Substitutions in a minibinder against 5'-methylthioadenosine phosphorylase

A lone tryptophan sits among aliphatic and charged side chains at a mostly helical site on 5'-methylthioadenosine phosphorylase from Maritimibacter sp., the target of this 79-residue minibinder. Every structure and binding effect described here was computed, and however believable, none was measured.

Target sequence, possibly a single domain of the protein: MRRLVPAAFLSLCSALPAQADGFVMGAGRWDCARALEAANSGEGMAYEQLVGWLMGFWSHATFTRETGFVDIVEEVGGLKIFELTMTECQRAPGDTLLYVVSRSMIENTK

Starting binder sequence: SEKKKEAVRKFEEHMELAAEKGESGAGDMIEMIGLMKRYLKGKDPEKAKEKLKELWEERFKEVFPSPEEFFEAAKLLVQ

This is the structural model for those sequences.
């Protein structure tokens, strides 16, 4: 009796349910036009809310991803991530939501 | 410098091509910048260079004809 987990149990584990969408609060619900306006001001409440939300969203992603992702985010740093996010927003339709841009950037950083 | 400006234009071209495909070019830039910074700081530089070549093969071949051109442009951008 060398194995207690037959191949049939592995087949059952491959049947994953569809994942539910998350729920986004704060500046992540802003569209890119509003995010760019806040970023261009460079100061004030809207700017600080934008930066804080973005840093928090990326910080959480580092807890859910592999070590290689964490190393890249640590090396790149929050300022550059902010700058690249705004660049991505500039190329997106202005009504694209900030969290959609941010999630796409995280997913494409491998 | 003229070489740095050319590197910037090439990476901007990549961002445009990625956007046309519905992909995040900024994610590619984050990966490139992170790997290049690790390489320049000597943080496992052989692995970082290997991963930069893989990144070039997967994402940047349309804009940079060779890994050497990609590597030089990335170094110019990050420095």
């Amino acid at each position: 009796m060398r194995r207690l987990v037959p191949a049939a149990f592995l087949s059952l584990c491959s049947a994953l349910p569809a994942q539910a969408d998350g729920f986004v609060m704060g500046a992540g619900r802003w569209d890119c036009a509003r995010a760019l306006e806040a970023a261009n001001s460079g100061e004030g409440m809207a700017y600080e809310q934008l930066v804080g939300w973005l840093m928090g969203f990326w910080s959480h992603a580092t807890f859910t991803r592999e070590t290689g992702f964490v190393d890249i985010v640590e090396e790149v740093g929050g300022l550059k991530i902010f700058e690249l996010t705004m660049t991505e927003c500039q190329r997106a339709p202005g009504d694209t939501l900030l969290y959609v841009v941010s999630r796409s950037m995280i997913e494409n950083t491998k | 410098s003229e070489k740095k400006k050319e590197a910037v234009r090439k990476f901007e071209e990549h961002m445009e091509l990625a956007a046309e495909k519905g992909e995040s070019g900024a994610g590619d830039m984050i990966e490139m910048i992170g790997l290049m910074k690790r390489y320049l700081k000597g943080k496992d530089p052989e692995k970082a260079k290997e991963k930069l070549k893989e990144l070039w093969e997967e994402r940047f071949k349309e804009v940079f004809p060779s890994p050497e051109e990609f590597f030089e442009a990335a170094k110019l951008l990050v420095q």

The binder met the target mainly through its second helix, with further contacts from the first helix and neighboring loops. Each variant was compared with the parent, the best design up to that point. Substituted positions always belong to the binder.

Variant 1. G25A added a methyl group in the second helix, where glycine only grazed target E88. Were the binder to take it on, the predicted result would be a loss of binding. Alanine came no closer to engaging E88, while binder S24 lost its packing against target S104 and N108, and binder A26 left target L84. Even a small side chain may have disturbed the start of this helix.

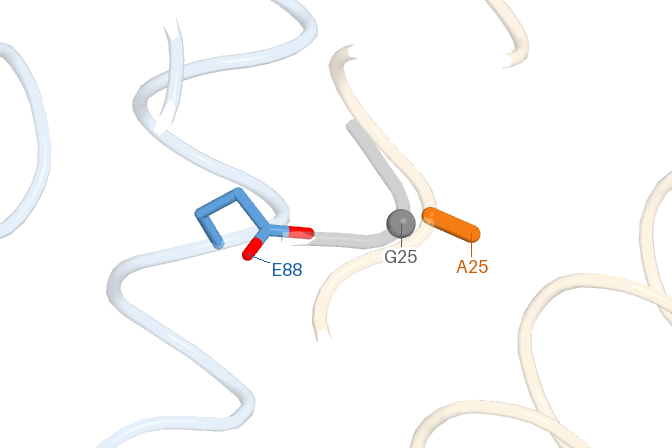
G25A beside target E88, with the old side chain in gray, the new one in orange and target residues in blue. The close-ups each come from a single predicted structure, whose polar contacts are dashed; a bond that most other predictions lack is treated as absent in the text.

Variant 2. M15Y replaced a first-helix methionine that lay against target R91. Following this substitution, predicted binding was reduced. Tyrosine still rested on R91, but binder A26 and M29 both lost target L84. The rigid ring perhaps fitted less easily than flexible methionine, shifting the neighboring helix.

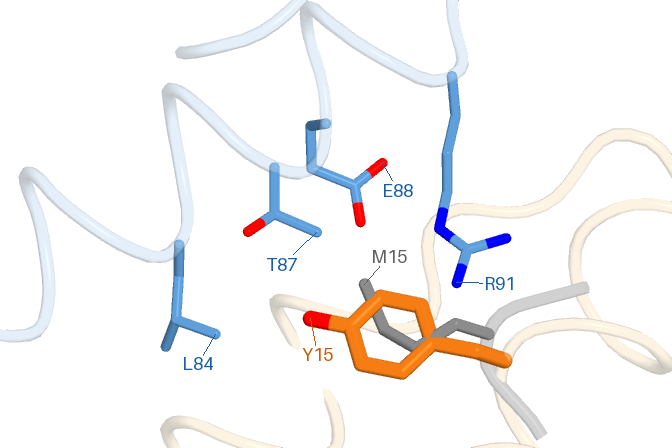
M15Y with target L84, T87, E88 and R91.

Variant 3. E31L removed a second-helix glutamate that packed against target K110 and hydrogen-bonded to its backbone. The substitution enhanced predicted affinity and became part of the parent. Leucine lay against target T109 and K110, whose methyl and methylene groups offer nonpolar surface. Covering these without a partly buried acid apparently outweighed losing both the backbone hydrogen bond and one between binder S24 and target E88.

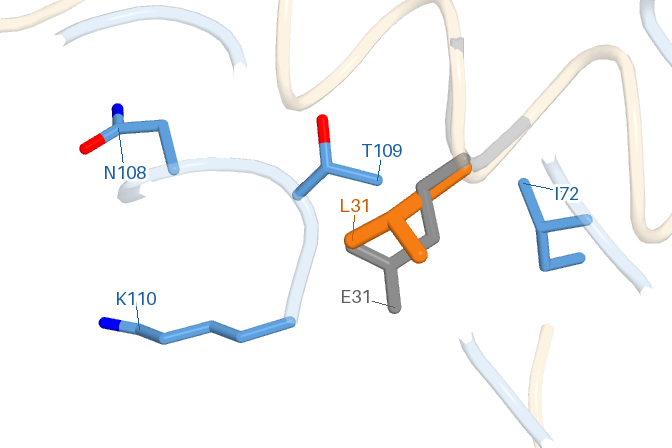
E31L with target I72, N108, T109 and K110.

Variant 4. G27T put a branched side chain where the second helix passed lightly over target M105, N108 and T109. Its predicted consequence was that binding held about steady, and the parent stayed. Threonine packed against N108, and binder R38 gained a salt bridge to target D71, but binder S24 lost its hold on target S104 and N108. The gains and losses may have canceled.

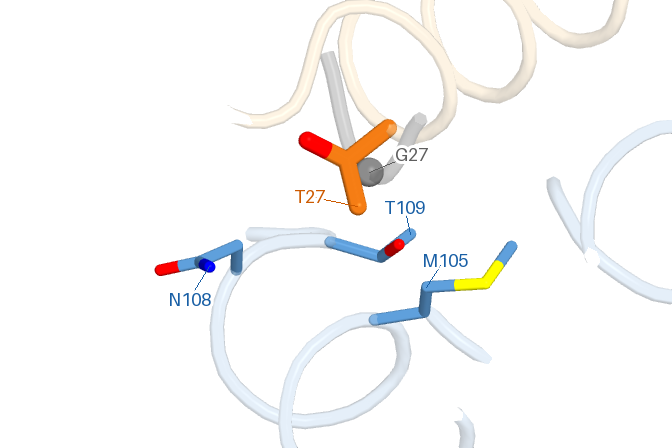
G27T with target M105, N108 and T109.

Variant 5. D28F exchanged a second-helix aspartate, which just brushed target N108, for an aromatic ring. What it produced in the model was essentially unaltered binding, so it was not kept. Phenylalanine settled against N108 as binder S24 stopped packing there. A large hydrophobic group probably had little to gain from this polar neighbor.

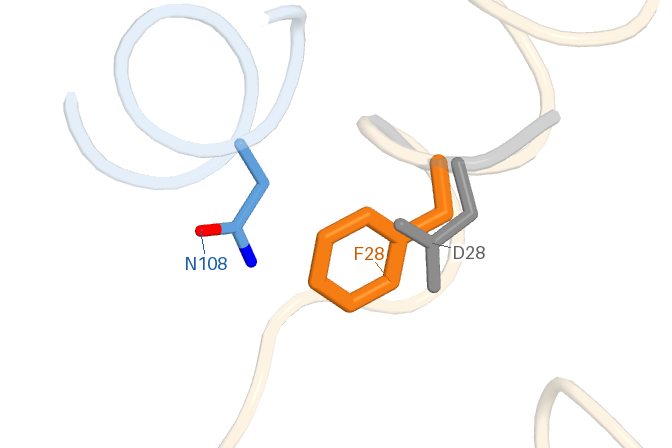
D28F beside target N108.

Variant 6. L31D placed a short acid where the parent's leucine covered target T109 and K110. This substitution seemed, by prediction, unfavorable to binding. Aspartate kept both contacts and restored the hydrogen bond to the K110 backbone. Both acids had now fared worse than leucine, suggesting that this bond did not repay the cost of drawing a carboxylate out of water.

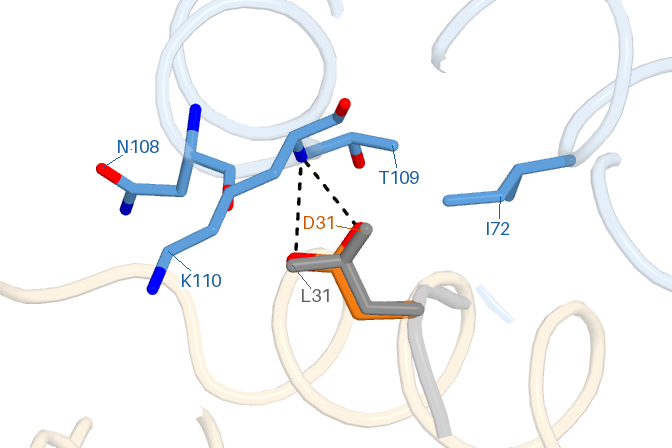
L31D with target I72, N108, T109 and K110.

Variant 7. G25S offered a small polar side chain in place of the glycine near target E88. Were the parent to adopt it, binding would be expected to weaken. Serine merely skimmed target E88 and R91, while binder S24 lost its contacts with target S104 and N108, including a backbone hydrogen bond. As with alanine, the cost seemed to fall on the adjoining loop.

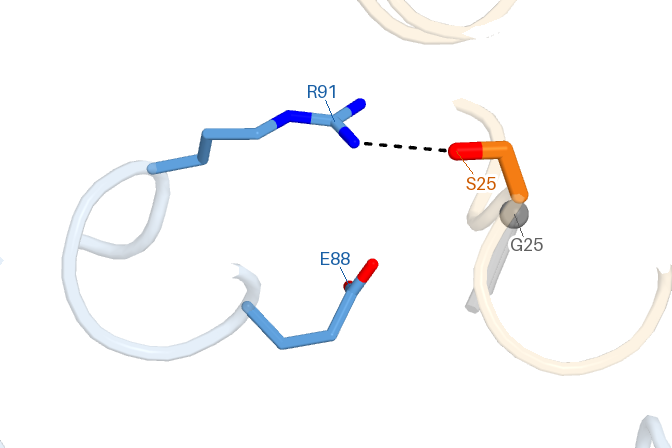
G25S with target E88 and R91.

Variant 8. K41N shortened a second-helix lysine that lay along target E75 and formed a salt bridge with it. Following the change, modelled binding was greatly reduced. Asparagine made no lasting contact with the target, most likely because it lacked both the reach and the positive charge to pair with the glutamate.

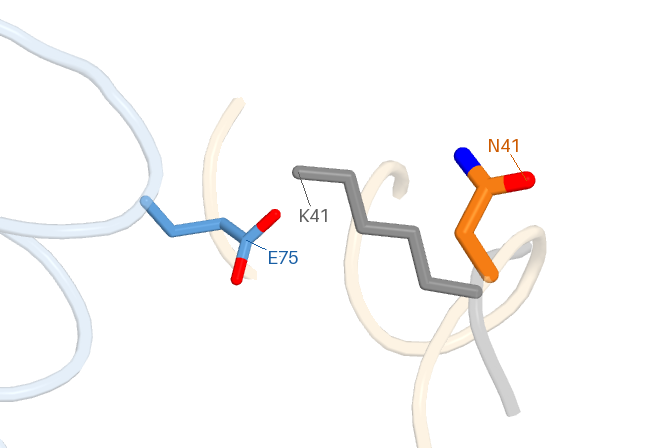
K41N beside target E75.

Variant 9. K43S replaced a loop lysine that made another salt bridge to target E75. The substitution sharply reduced predicted affinity. Serine had no steady partner on the target, and binder K41 also stopped packing against E75. The two lysines appeared to work together, neither being able to cover for the other.

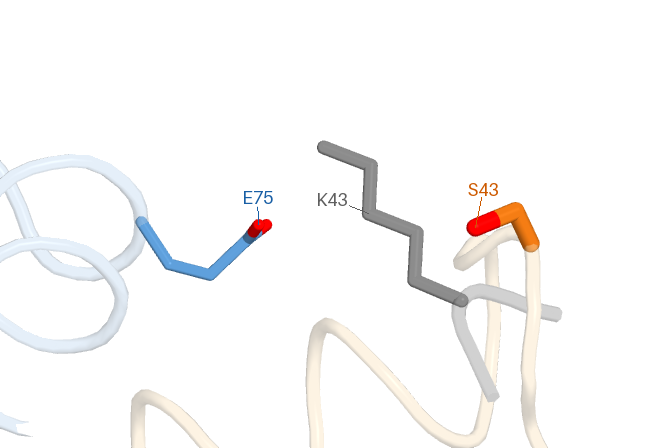
K43S beside target E75.

Variant 10. G34A added a methyl group midway along the second helix, where glycine lightly touched target I72, E75 and V76. Here the computed consequence was that binding worsened greatly. Alanine packed against I72 and E75, but three binder residues lost packing partners on the target: I30 lost T109, L35 lost I72 and K41 lost E75. The methyl probably acted as a wedge between closely fitted helices.

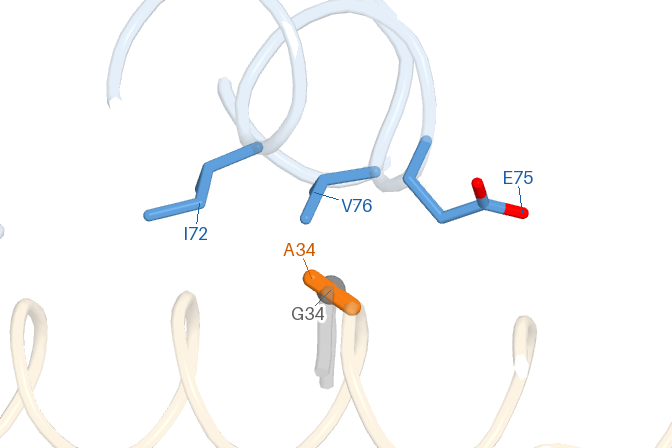
G34A with target I72, E75 and V76.

Variant 11. R59L altered a third-helix arginine that made only glancing contact with target N108. What it produced was weaker predicted binding. Leucine had no persistent target contact, and the backbone hydrogen bond from binder S24 to N108 disappeared. Arginine may have supported this polar edge, although such sparse contacts left the reason uncertain.

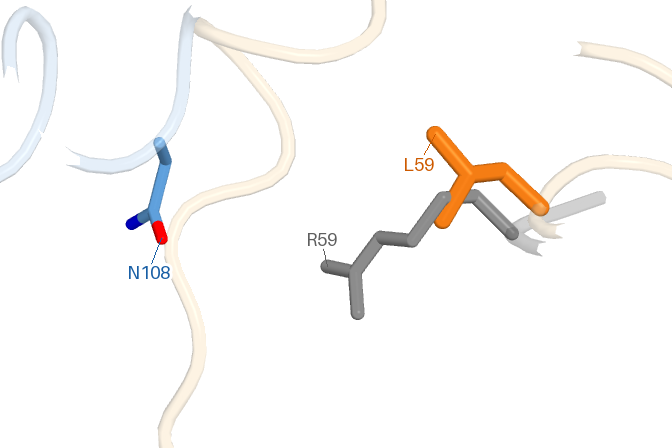
R59L near target N108.

Variant 12. L35K introduced a charge in the second helix, where leucine packed against target I72. In the parent, this appeared highly unfavorable to predicted binding. No reliable bound arrangement emerged, so new contacts could not be assigned. Setting a charged group against isoleucine was plausibly costly, and nearby target K110 might have repelled it.

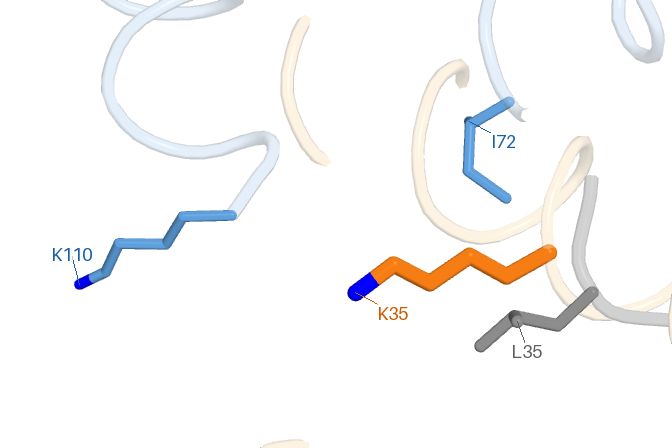
L35K, overlaid on the parent's pose, with target I72 and K110.

Variant 13. A26N enlarged a second-helix alanine that nestled against target E88 and M105 and hydrogen-bonded to E88 through its backbone. Were the binder to carry it, the expected result would be a loss of binding. Asparagine traded these contacts for packing against target L84 and a hydrogen bond to its backbone, while binder M29 lost L84. The larger, polar group apparently could not sit where alanine had.

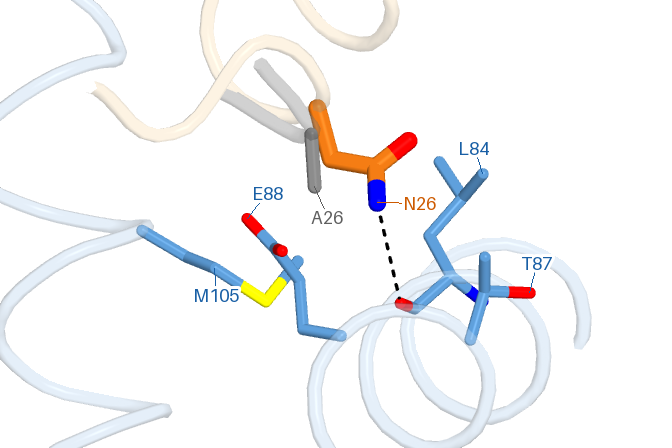
A26N with target L84, T87, E88 and M105.

Variant 14. R38Y replaced a second-helix arginine that stretched across target D71 and E75. Following the substitution, computed binding fell steeply. Tyrosine scarcely reached E75, and the salt bridge from binder K43 to E75 was lost too. A neutral ring was presumably a poor replacement for a flexible cation over two acids.

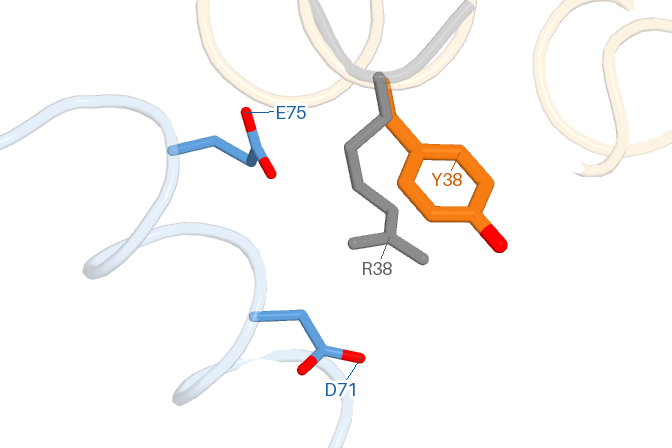
R38Y with target D71 and E75.

Variant 15. G34M put a long, flexible side chain on the glycine facing target I72, E75 and V76. The substitution greatly reduced predicted affinity. The complex could not be modelled with confidence. Taken with the alanine variant, this suggested that there was no room for a side chain here.

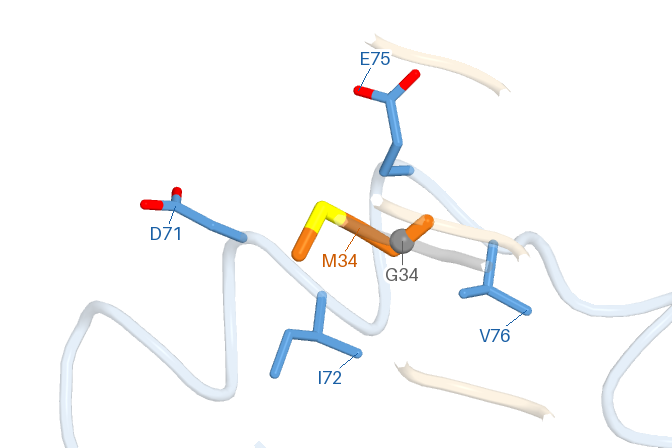
G34M with target D71, I72, E75 and V76.

Variant 16. D28A trimmed the aspartate that brushed target N108. The predicted consequence was that binding improved, and D28A joined E31L in the parent. Alanine itself still hardly touched N108, but binder R59 gained a hydrogen bond to the N108 backbone as binder S24 lost its bond to that residue. This exchange explained little. Since phenylalanine had also removed the charge without benefit, alanine's small size and preference for helices may have mattered.

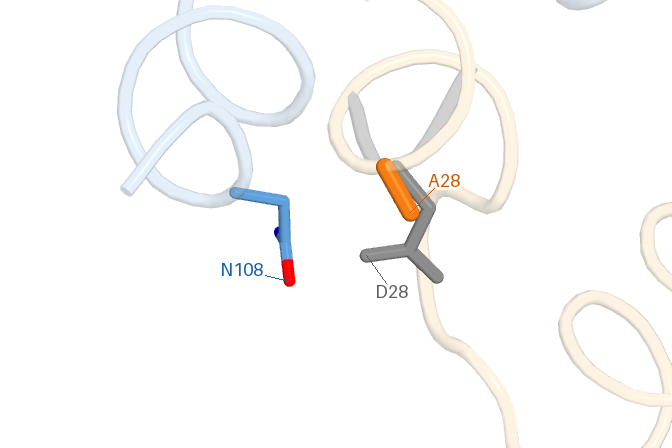
D28A beside target N108.

Variant 17. G25A was tried again in the new parent, where glycine still only grazed target E88. What it produced was weaker modelled binding. Alanine made a backbone hydrogen bond to E88, but binder S24 lost its packing against target M105. Each substitution at position 25 had cost S24 contacts, suggesting that glycine allowed a backbone shape that seated the loop.

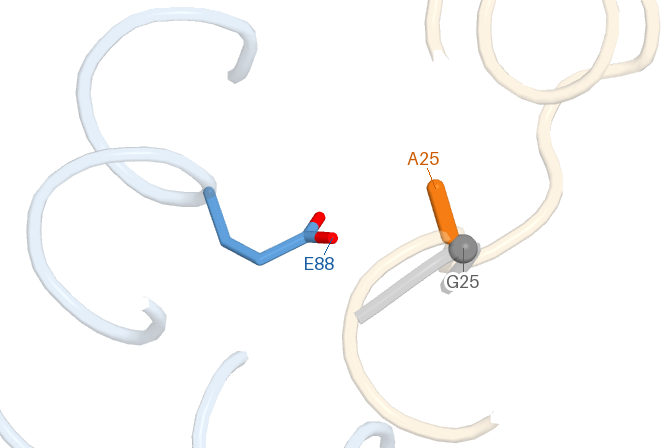
G25A in the D28A-containing parent, beside target E88.

Variant 18. G27A+I30M+L31Q changed three second-helix residues. Binder G27 had skimmed target M105, N108 and T109; I30 had packed against target W58, L84 and T109; and L31 had rested on target I72, T109 and K110. The combination seemed favorable to predicted binding and became the parent. Alanine packed against M105 and N108. Methionine kept isoleucine's partners and also reached target I72, V73, V76 and I81, apparently filling the hydrophobic pocket more fully. Glutamine retained T109 and K110 and hydrogen-bonded to the N108 backbone without bringing a charge. Binder R38 also gained a salt bridge to target D71, while binder S24 lost packing contacts. No substitution was tested alone, so none could be given the credit.

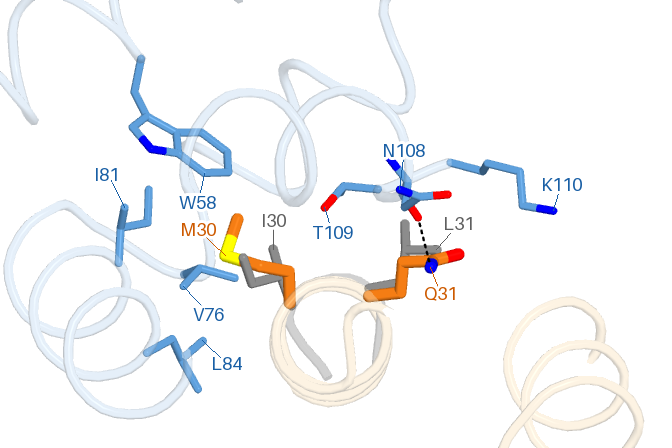
I30M+L31Q with target W58, V76, I81, L84, N108, T109 and K110.

This variant was the best overall, differing from the start by G27A+D28A+I30M+E31Q. Its interface was modelled with confidence, and its predicted binding was far better than that of the starting design.

Final binder sequence: SEKKKEAVRKFEEHMELAAEKGESGAAAMMQMIGLMKRYLKGKDPEKAKEKLKELWEERFKEVFPSPEEFFEAAKLLVQ

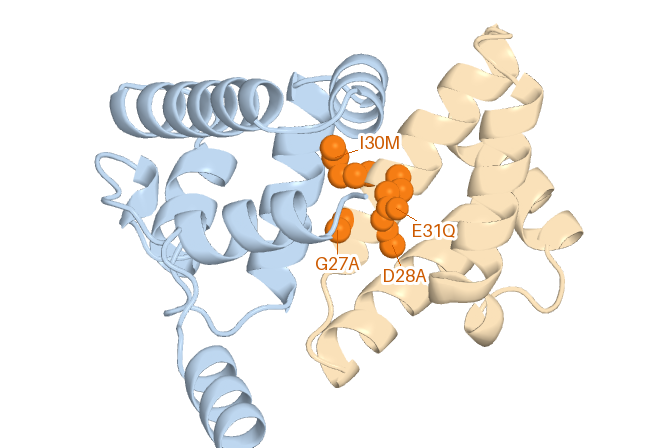
The whole final complex, with the target in pale blue, the binder in pale orange and side chains that differ from the start as orange spheres.

The predictions favored a binder that paired a hydrophobic center with a positively charged flank. At the center, binder M30 reached the pocket around target W58, supported by M29 on target L84, I33 on target V76 and a nonpolar L35 near target I72. On the flank, binder R38, K41 and K43 supplied long, basic side chains to target D71 and E75, and replacing any one with a neutral residue was heavily penalized.

Where the chains came closest, the predictions favored small residues: glycine at binder positions 25 and 34, and alanine at 26 and 28, with alanine also accommodated at 27. Position 31 did best uncharged, as leucine or, in combination, glutamine. Methionine was preferred to tyrosine at 15, and arginine to leucine at 59. The changes to avoid were an acid at 31, a lysine at 35, loss of positive charge around target E75, and added bulk at 25, 26 or 34, even where it brought a new contact.